# Minibinder design against a Roseobacter DUF2218 domain-containing protein

The target is a DUF2218 domain-containing protein from Roseobacter, or possibly one domain of it.

Target sequence: MDMSKLTGTFATPFAAKYMTQLCKHWAHKGAAEWTDTAGSVTLPFGHLSFQATEDRLMATVTLAEGSDATTAKEVMDSHLQRFAFREGFEQMQWADTG

Starting binder sequence: SKEYEEKLTELFVEVIKSGSEEDFNKLKDYAAEVLNNGISVDELLDMLKPVYKKAVEKASDENPEEVRKRADKTIDKILDFVAAQ

The predicted pose of the binder on its target:
């Protein structure tokens, strides 16, 4: 099934830590599962899939029908800012025209 | 609110100064009290950035590397605690 997808990346040596913090937070708001290197969260606006390497966090958002891509990016960026502000994080590099 | 942020900052400063688990538990317990008073997890997470910055600024003195190290440990632990609530 080819749903609207957004992919964001963030270069950081702390990718697994941030992923885990995000998944723990969102576990109270939706279904969440994670390992040392991957995570997934189901929220009303879409499905979030994370991959964490030693130097990068990747997030893929599969938008639910009717959900706004700009809003989803803002939710993702604002939540990550809470954990990554010491690195000066403002937004992921989003690749979403599709 | 401003009052919660100020108290969180005071407690955070004490954790930086002492490096003790006892002072961290006071910070953690107050964060839980803030949530019990009706502040959402999202709102409290947003407060912790200015709390961290003010606490580092207030605690900075003779050994800024040690202050930063303790502050970084403290913020990591409190963010983990609050995010899991």
């Amino acid at each position: 099934m080819d749903m609207s997808k957004l992919t964001g990346t963030f270069a950081t040596p702390f990718a697994a830590k941030y992923m885990t913090q995000l998944c723990k937070h969102w576990a109270h708001k939706g279904a969440a599962e994670w390992t040392d290197t991957a995570g997934s969260v189901t929220l009303p606006f879409g499905h979030l899939s994370f991959q964490a390497t030693e130097d990068r966090l990747m997030a893929t958002v599969t938008l639910a029908e009717g959900s706004d891509a700009t809003t989803a990016k803002e939710v993702m960026d604002s939540h990550l800012q809470r954990f990554a502000f010491r690195e000066g994080f403002e937004q992921m590099q989003w690749a979403d025209t599709g | 609110s401003k009052e919660y942020e100020e108290k969180l900052t005071e407690l955070f400063v004490e954790v930086i100064k002492s490096g003790s688990e006892e002072d961290f538990n006071k910070l953690k317990d107050y964060a839980a009290e803030v949530l019990n008073n009706g502040i959402s997890v999202d709102e409290l997470l947003d407060m912790l950035k200015p709390v961290y910055k003010k606490a580092v600024e207030k605690a900075s003195d003779e050994n800024p590397e040690e202050v930063r190290k303790r502050a970084d440990k403290t913020i990591d632990k409190i963010l983990d605690f609050v995010a899991a609530q």

All structures and binding outcomes here come from computation, and none has been measured.

1. The first round puts alanine in place of the binder's Lys49, which rests against target Phe85, and glutamine in place of Asp72, which forms a salt bridge with target Arg86. The variant ranks worse, so the starting design remains the incumbent. Ala49 still meets Phe85, but Gln72 only grazes Arg86. Losing the charge pair is a likely cause, though the shorter side chain at 49 may contribute.

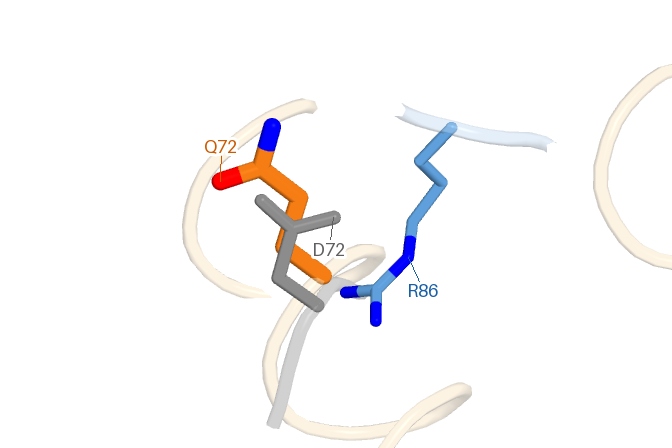
Glutamine in place of Asp72 beside target Arg86, with the old side chain gray, the new one orange and the target residue blue. Here and below, any dashes link polar atoms that lie close in one sampled model; only those that persist from model to model count as bonds in the text.

2. Asparagine goes in place of Ser20, glutamate in place of Ala84 and lysine in place of Gln85. Ser20 has no lasting target contact, while Ala84 makes a backbone hydrogen bond to target His28 and Gln85 brushes that histidine. Predicted binding is about unchanged, and the incumbent stays. Glu84 keeps the backbone bond and adds packing and a salt bridge with target Lys24, while the other new residues behave like the old. A charge pair at a helix end may be too exposed to water to add much.

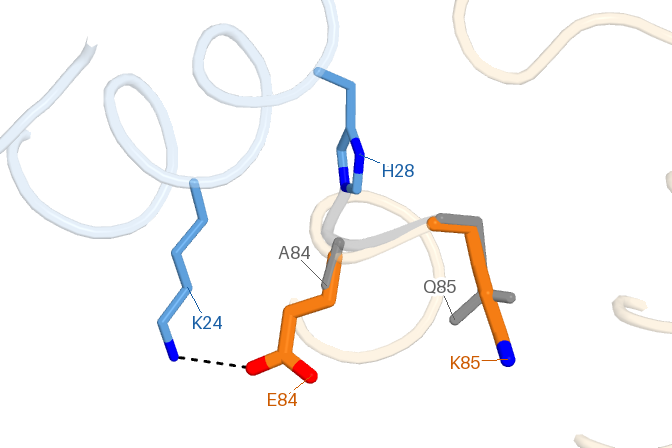
Glutamate in place of Ala84 and lysine in place of Gln85, with target Lys24 and His28.

3. This round tries isoleucine in place of Asp46, a salt-bridge partner of target Arg82, and tyrosine in place of both Ala83 and Ala84. Ala83 lies against target His25 and Phe83, and Ala84 bonds to target His28. The result ranks far worse and is dropped. It cannot be placed reliably on the target, so its contacts are unknown. The rings may be too large for the space the alanines occupy.

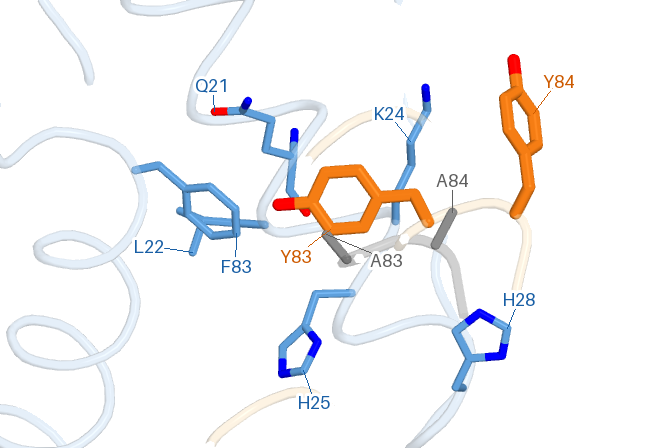
Tyrosine in place of Ala83 and Ala84, overlaid on the incumbent's pose, with target Gln21, Leu22, Lys24, His25, His28 and Phe83.

4. Leucine goes in place of Asp46, which pairs with target Arg82, and serine in place of Tyr52, which lies against target Phe85 and Arg86. The variant ranks about level with the incumbent, which is retained. Leu46 leans on Arg82, and Ser52 only skims Phe85. Either the old contacts are dispensable, or the leucine's packing offsets their loss.

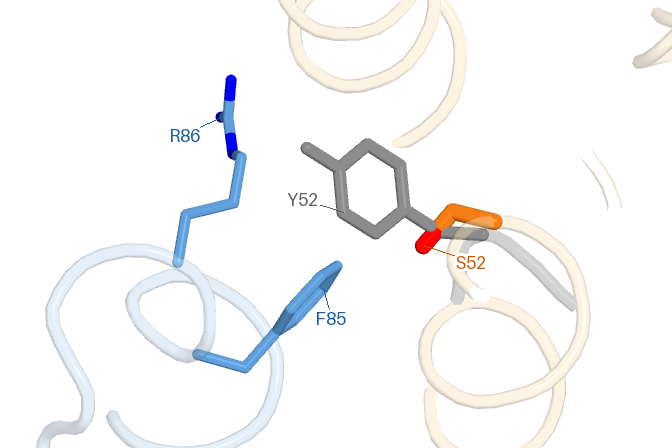
Serine in place of Tyr52, with target Phe85 and Arg86.

5. The swaps are tyrosine in place of Asp42, leucine in place of Ile75 and tryptophan in place of Ala83. Asp42 hydrogen-bonds to target His25 and pairs with target Lys29 and Arg82. Ile75 touches target Phe85 and Arg86, and Ala83 touches target His25 and Phe83. Together they are predicted to weaken binding, and none is kept. Leu75 preserves the old contacts, Tyr42 and Trp83 both reach target His79 and Arg82, and Trp83 also covers His25 and Phe83. Binder Leu45 loses those last two partners, which suggests that the tryptophan crowds it out.

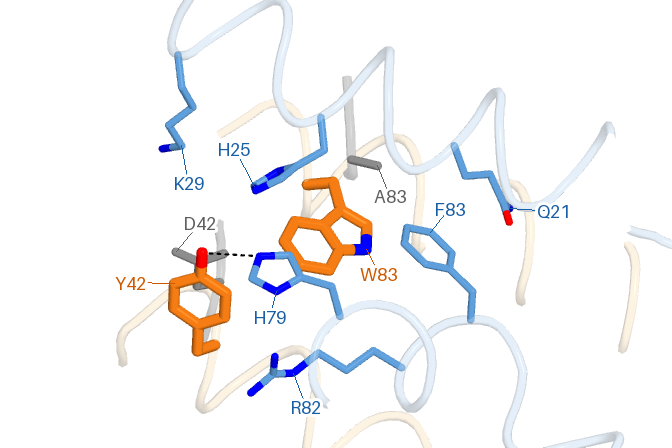
Tyrosine in place of Asp42 and tryptophan in place of Ala83, with target Gln21, His25, Lys29, His79, Arg82 and Phe83.

6. Serine is tried in place of Ala83, next to target His25 and Phe83, with leucine in place of Gln85, which brushes target His28. The ranking hardly moves, and the starting design stays. Ser83 keeps the Phe83 contact and bonds backbone to backbone with His25, while Leu85 remains marginal. Serine is probably small enough to fit where alanine does.

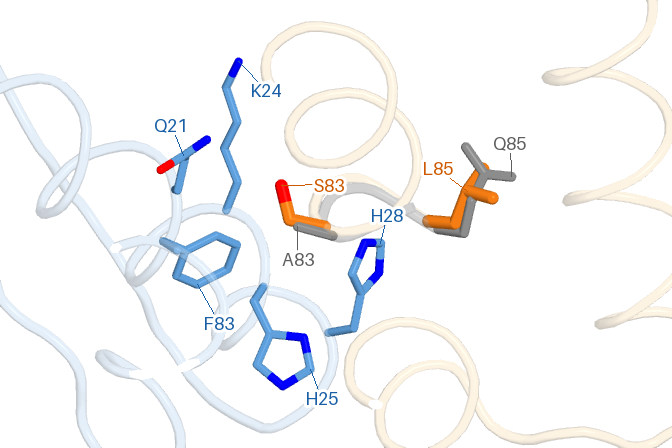
Serine in place of Ala83 and leucine in place of Gln85, with target Gln21, Lys24, His25, His28 and Phe83.

7. Phenylalanine goes in place of Leu27, tyrosine in place of Asp42 and glycine in place of Glu43. Of the old residues only Asp42 steadily engages the target, at His25, Lys29 and Arg82. This design is a better predicted binder and becomes the incumbent, carrying all three swaps forward. Tyr42 gives up the salt bridges but hydrogen-bonds to target His25 and His79 and lies against both histidines and Arg82. Elsewhere, binder Asp76 gains packing with target Lys17, and binder Leu45 loses His25. A ring bearing a hydroxyl plausibly suits this histidine-rich patch, although Phe27 and Gly43, neither in steady contact, could help indirectly.

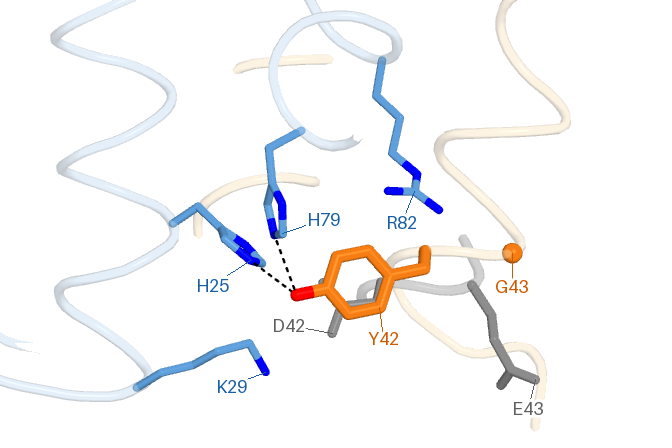
Tyrosine in place of Asp42 and glycine in place of Glu43, with target His25, Lys29, His79 and Arg82.

8. The round puts glutamate in place of Leu45, methionine in place of Tyr52 and aspartate in place of Ile75. Leu45 sits against target Arg82 and Phe83, and the other two against target Phe85 and Arg86. A far poorer predicted binder results, and it is discarded. No dependable complex emerges to show the new contacts. The likely problem is that carboxylates are costly to bury against phenylalanine rings.

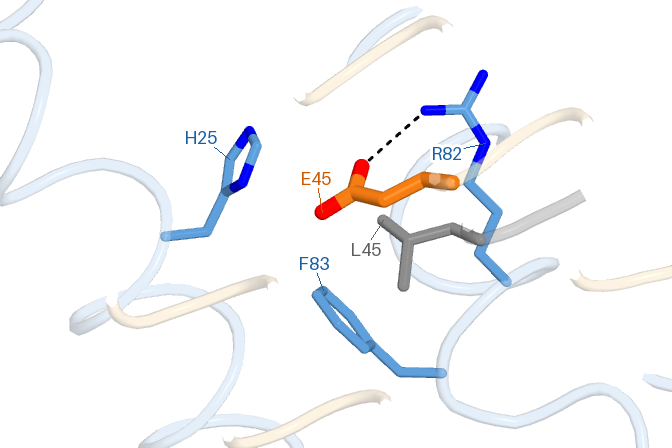
Glutamate in place of Leu45, with target His25, Arg82 and Phe83.

9. Tryptophan goes in place of Tyr52, a neighbour of target Phe85 and Arg86, and asparagine in place of Leu79, which touches target Phe83. The pair ranks worse than the incumbent and is not kept. Both new residues retain the old partners, and binder Leu48 even gains a contact with Phe85, so the contacts alone do not explain the drop. One possibility is that a polar amide suits the Phe83 ring less well than leucine does.

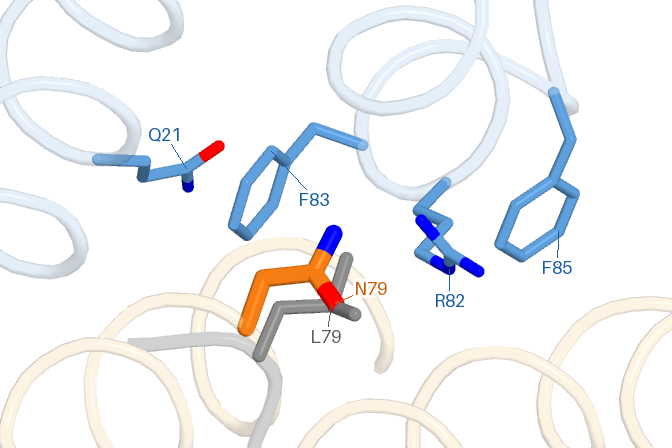
Asparagine in place of Leu79, with target Gln21, Arg82, Phe83 and Phe85.

10. This variant has tryptophan in place of Tyr42, valine in place of Lys49 and tyrosine in place of Asp80. Tyr42 engages target His25, His79 and Arg82, Lys49 touches target Phe85, and Asp80 now only grazes target Gln21 and Lys24. The swaps are predicted to weaken binding, so the incumbent stands. Trp42 lies against target Ser78, His79 and Arg82 without hydrogen bonds to the histidines. Val49 keeps Phe85, and Tyr80 meets Lys24. The missing hydroxyl at 42 is a plausible cause, though it is not tested alone.

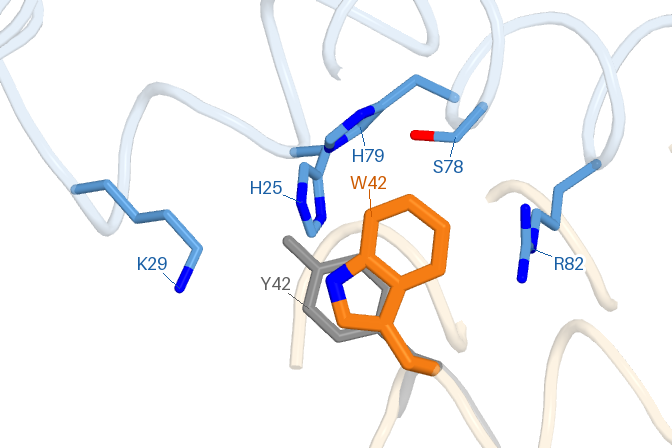
Tryptophan in place of Tyr42, with target His25, Lys29, Ser78, His79 and Arg82.

11. Threonine goes in place of Glu21 and arginine in place of Asn36, both in the binder's second helix and without lasting target contacts. Predicted binding stays much the same, and neither swap is adopted. The new residues also stay out of the interface, which probably accounts for the result.

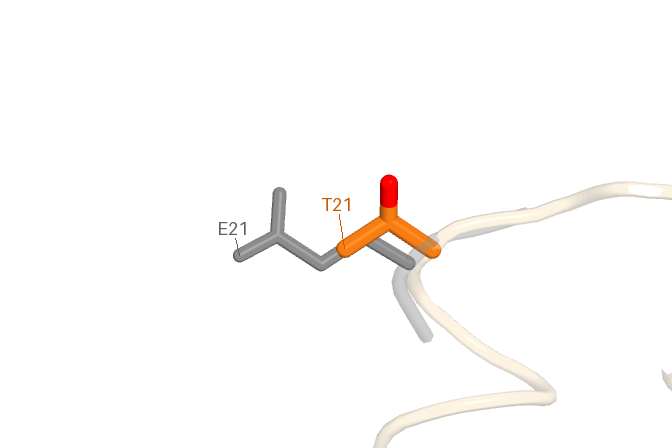
Threonine in place of binder Glu21, with no target residue near enough to draw.

12. The swaps are glutamate in place of Asp72, methionine in place of Ile75 and glutamate in place of Ala83. Asp72 pairs with target Arg86, Ile75 touches target Phe85 and Arg86, and Ala83 meets target Phe83. The design ranks far worse and is set aside. Its position on the target is too uncertain to give contacts. A larger, charged residue beside Phe83 is a reasonable suspect, but the longer acid at 72 could also matter.

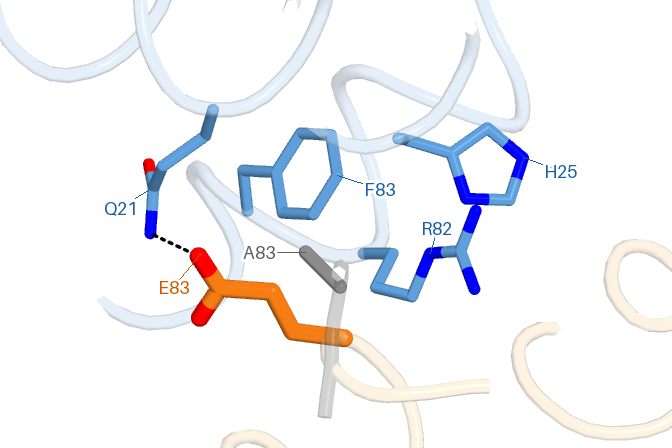
Glutamate in place of Ala83, with target Gln21, His25, Arg82 and Phe83.

13. Glutamate is tried in place of Lys49, methionine in place of Ile75 and arginine in place of Lys77. Lys49 and Ile75 share target Phe85, Ile75 also reaches target Arg86, and Lys77 has no steady partner. The variant ranks about even, leaving the incumbent in place. Glu49 and Met75 keep the old contacts, and Arg77 adds none. Tolerance of the charge reversal suggests that position 49 offers Phe85 mainly its carbon chain.

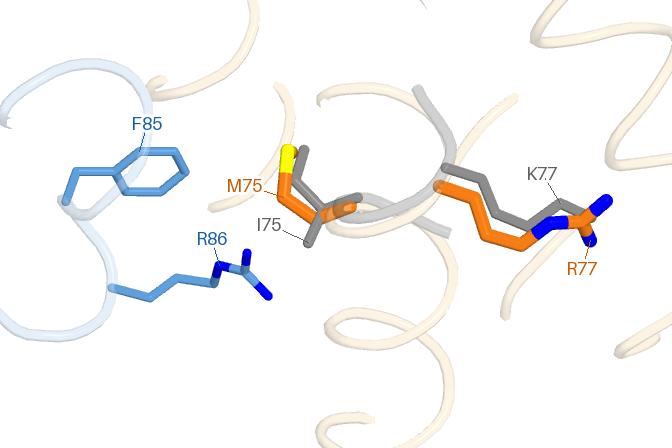
Methionine in place of Ile75 and arginine in place of Lys77, with target Phe85 and Arg86.

14. Arginine goes in place of Asn36, in the binder's second helix, and lysine in place of Asp61, in a loop. Neither old residue steadily touches the target. There is no appreciable change in rank, and the swaps are left behind. The new residues find no partners either, so added positive charge at these sites appears to matter little.

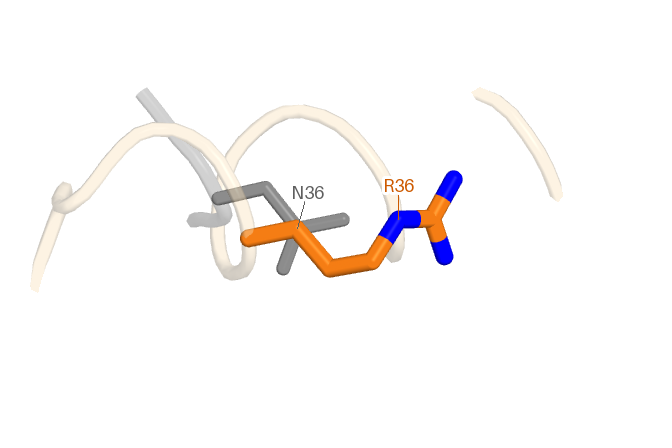
Arginine in place of Asn36, with no target residue close enough to show.

15. This round puts isoleucine in place of Lys49, valine in place of Tyr52 and leucine in place of Ala83. Lys49 touches target Phe85, Tyr52 target Phe85 and Arg86, and Ala83 target Phe83. The variant is a poorer predicted binder and is dropped. Ile49 and Val52 touch only Phe85, while Leu83 spreads across target Gln21, His25 and Phe83 and makes a backbone hydrogen bond to target His28. Meanwhile binder Leu45 and Leu79 lose Phe83, and binder Asp76 loses its packing with target Lys17. As in round 5, bulk at 83 seems to gain local contacts at the expense of others.

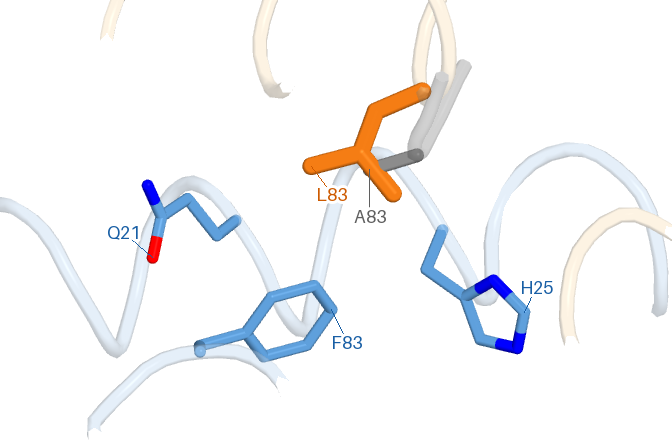
Leucine in place of Ala83, with target Gln21, His25 and Phe83.

16. Alanine goes in place of Ser60, a loop residue with no steady target contact, and methionine in place of Ile75, which lies against target Phe85 and Arg86. Predicted binding is essentially unchanged, as is the incumbent. Ala60 stays out of the interface and Met75 keeps both partners, so methionine appears to be an even trade here.

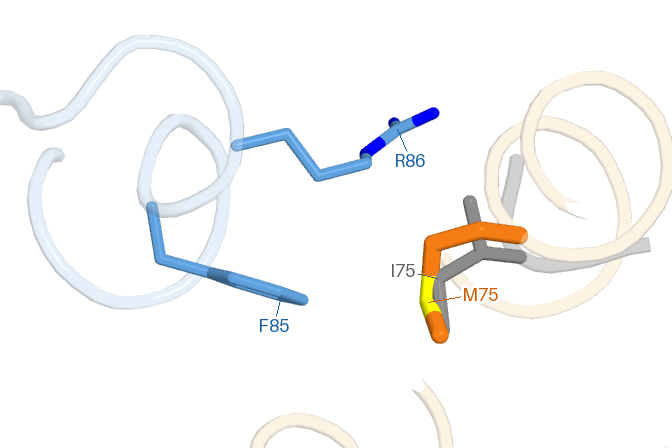
Methionine in place of Ile75, with target Phe85 and Arg86.

17. Methionine in place of Ile75, at target Phe85 and Arg86, now comes with arginine in place of Lys69, which has no lasting target contact. The design ranks alongside the incumbent and does not replace it. Arg69 finds no partner and Met75 touches the same residues as isoleucine, consistent with one nonpolar side chain standing in for another.

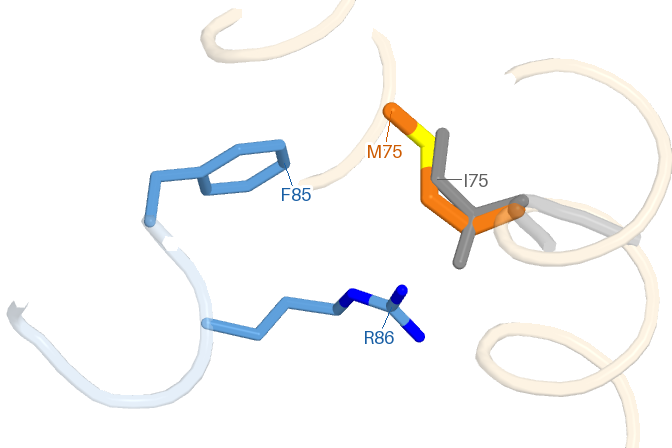
Target Phe85 and Arg86 beside methionine in place of Ile75.

18. The swaps are leucine in place of Lys49, tyrosine in place of Ile75 and phenylalanine in place of Asp76. Lys49 touches target Phe85, Ile75 touches target Phe85 and Arg86, and Asp76 forms salt bridges with target Lys17 and Arg86. The combination is predicted to weaken binding greatly and is discarded. The prediction settles on no trustworthy arrangement of the two proteins. Removing an acid from between basic residues while adding large neighbouring rings could spoil both charge pairing and fit.

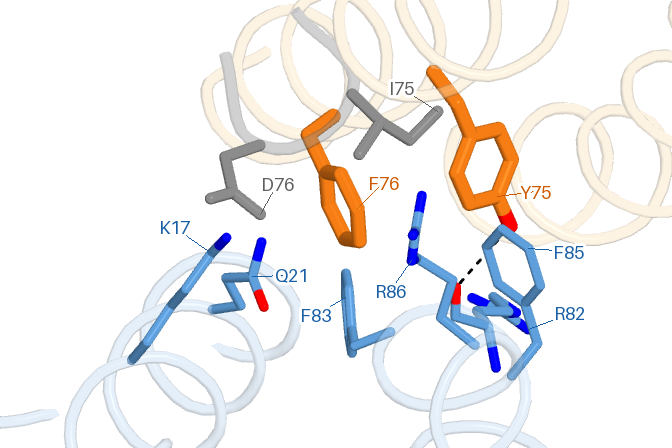
Phenylalanine in place of Asp76 and tyrosine in place of Ile75, with target Lys17, Gln21, Arg82, Phe83, Phe85 and Arg86.

19. Methionine goes in place of both Ile75, which touches target Phe85 and Arg86, and Ile78, which lies in the same helix without steady target contact. This variant ranks better and becomes the incumbent. Met75 keeps the same partners and Met78 gains none, so their contacts do not explain the improvement. Because variants with Met75 rank level in rounds 13, 16 and 17, the gain probably involves Met78, alone or together with Met75, perhaps through the way the fourth helix settles against the rest of the binder.

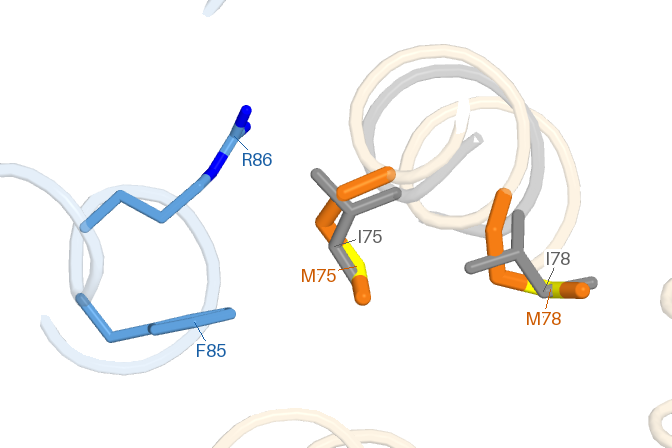
Methionine in place of both Ile75 and Ile78, with target Phe85 and Arg86.

The round 19 design is the best overall. It carries Phe27, Tyr42, Gly43, Met75 and Met78, ranks far better than the start, and has a confidently predicted interface.

Final binder sequence: SKEYEEKLTELFVEVIKSGSEEDFNKFKDYAAEVLNNGISVYGLLDMLKPVYKKAVEKASDENPEEVRKRADKTMDKMLDFVAAQ

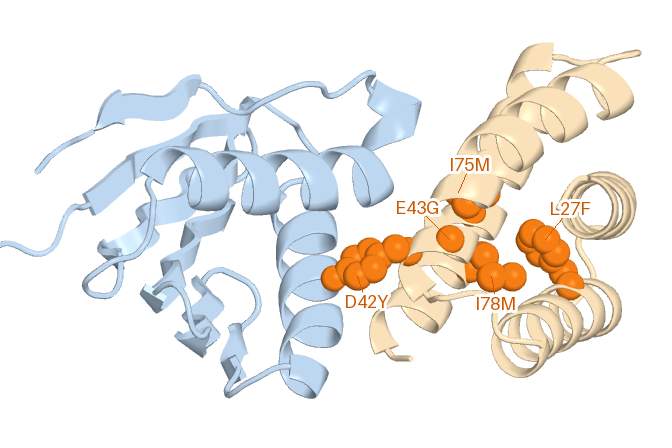
The final complex, with the target pale blue, the binder pale orange and side chains that differ from the start as orange spheres.

The predictions favor a binder whose third and fourth helices cover target Phe83 and Phe85 with nonpolar side chains and offer polar partners to the surrounding histidines and basic residues. Since every round combines swaps, the preference at any single position is an inference.

At the centre, the favored binder residues are Leu45 and Leu79 against target Phe83, and methionine or isoleucine at 75 against target Phe85 and Arg86, with Met75 and Met78 together ranking best. Tyrosine at 42 supplies both a ring and hydrogen bonds for target His25 and His79. Binder Asp72 and Asp76 pair with target Arg86, and Asp76 with target Lys17 as well. Binder position 83 is best kept small, as alanine or serine. Other contacts are more forgiving: leucine at 46 together with serine at 52 is tolerated, as is glutamate at 49 or 84.

The predictions argue against bulk or charge at binder position 83, polar or acidic residues at 45, 75 and 79, tryptophan at 42, and giving up the aspartates at 72 and 76. A larger side chain that makes new contacts is best avoided if it pulls the binder's leucines away from target Phe83.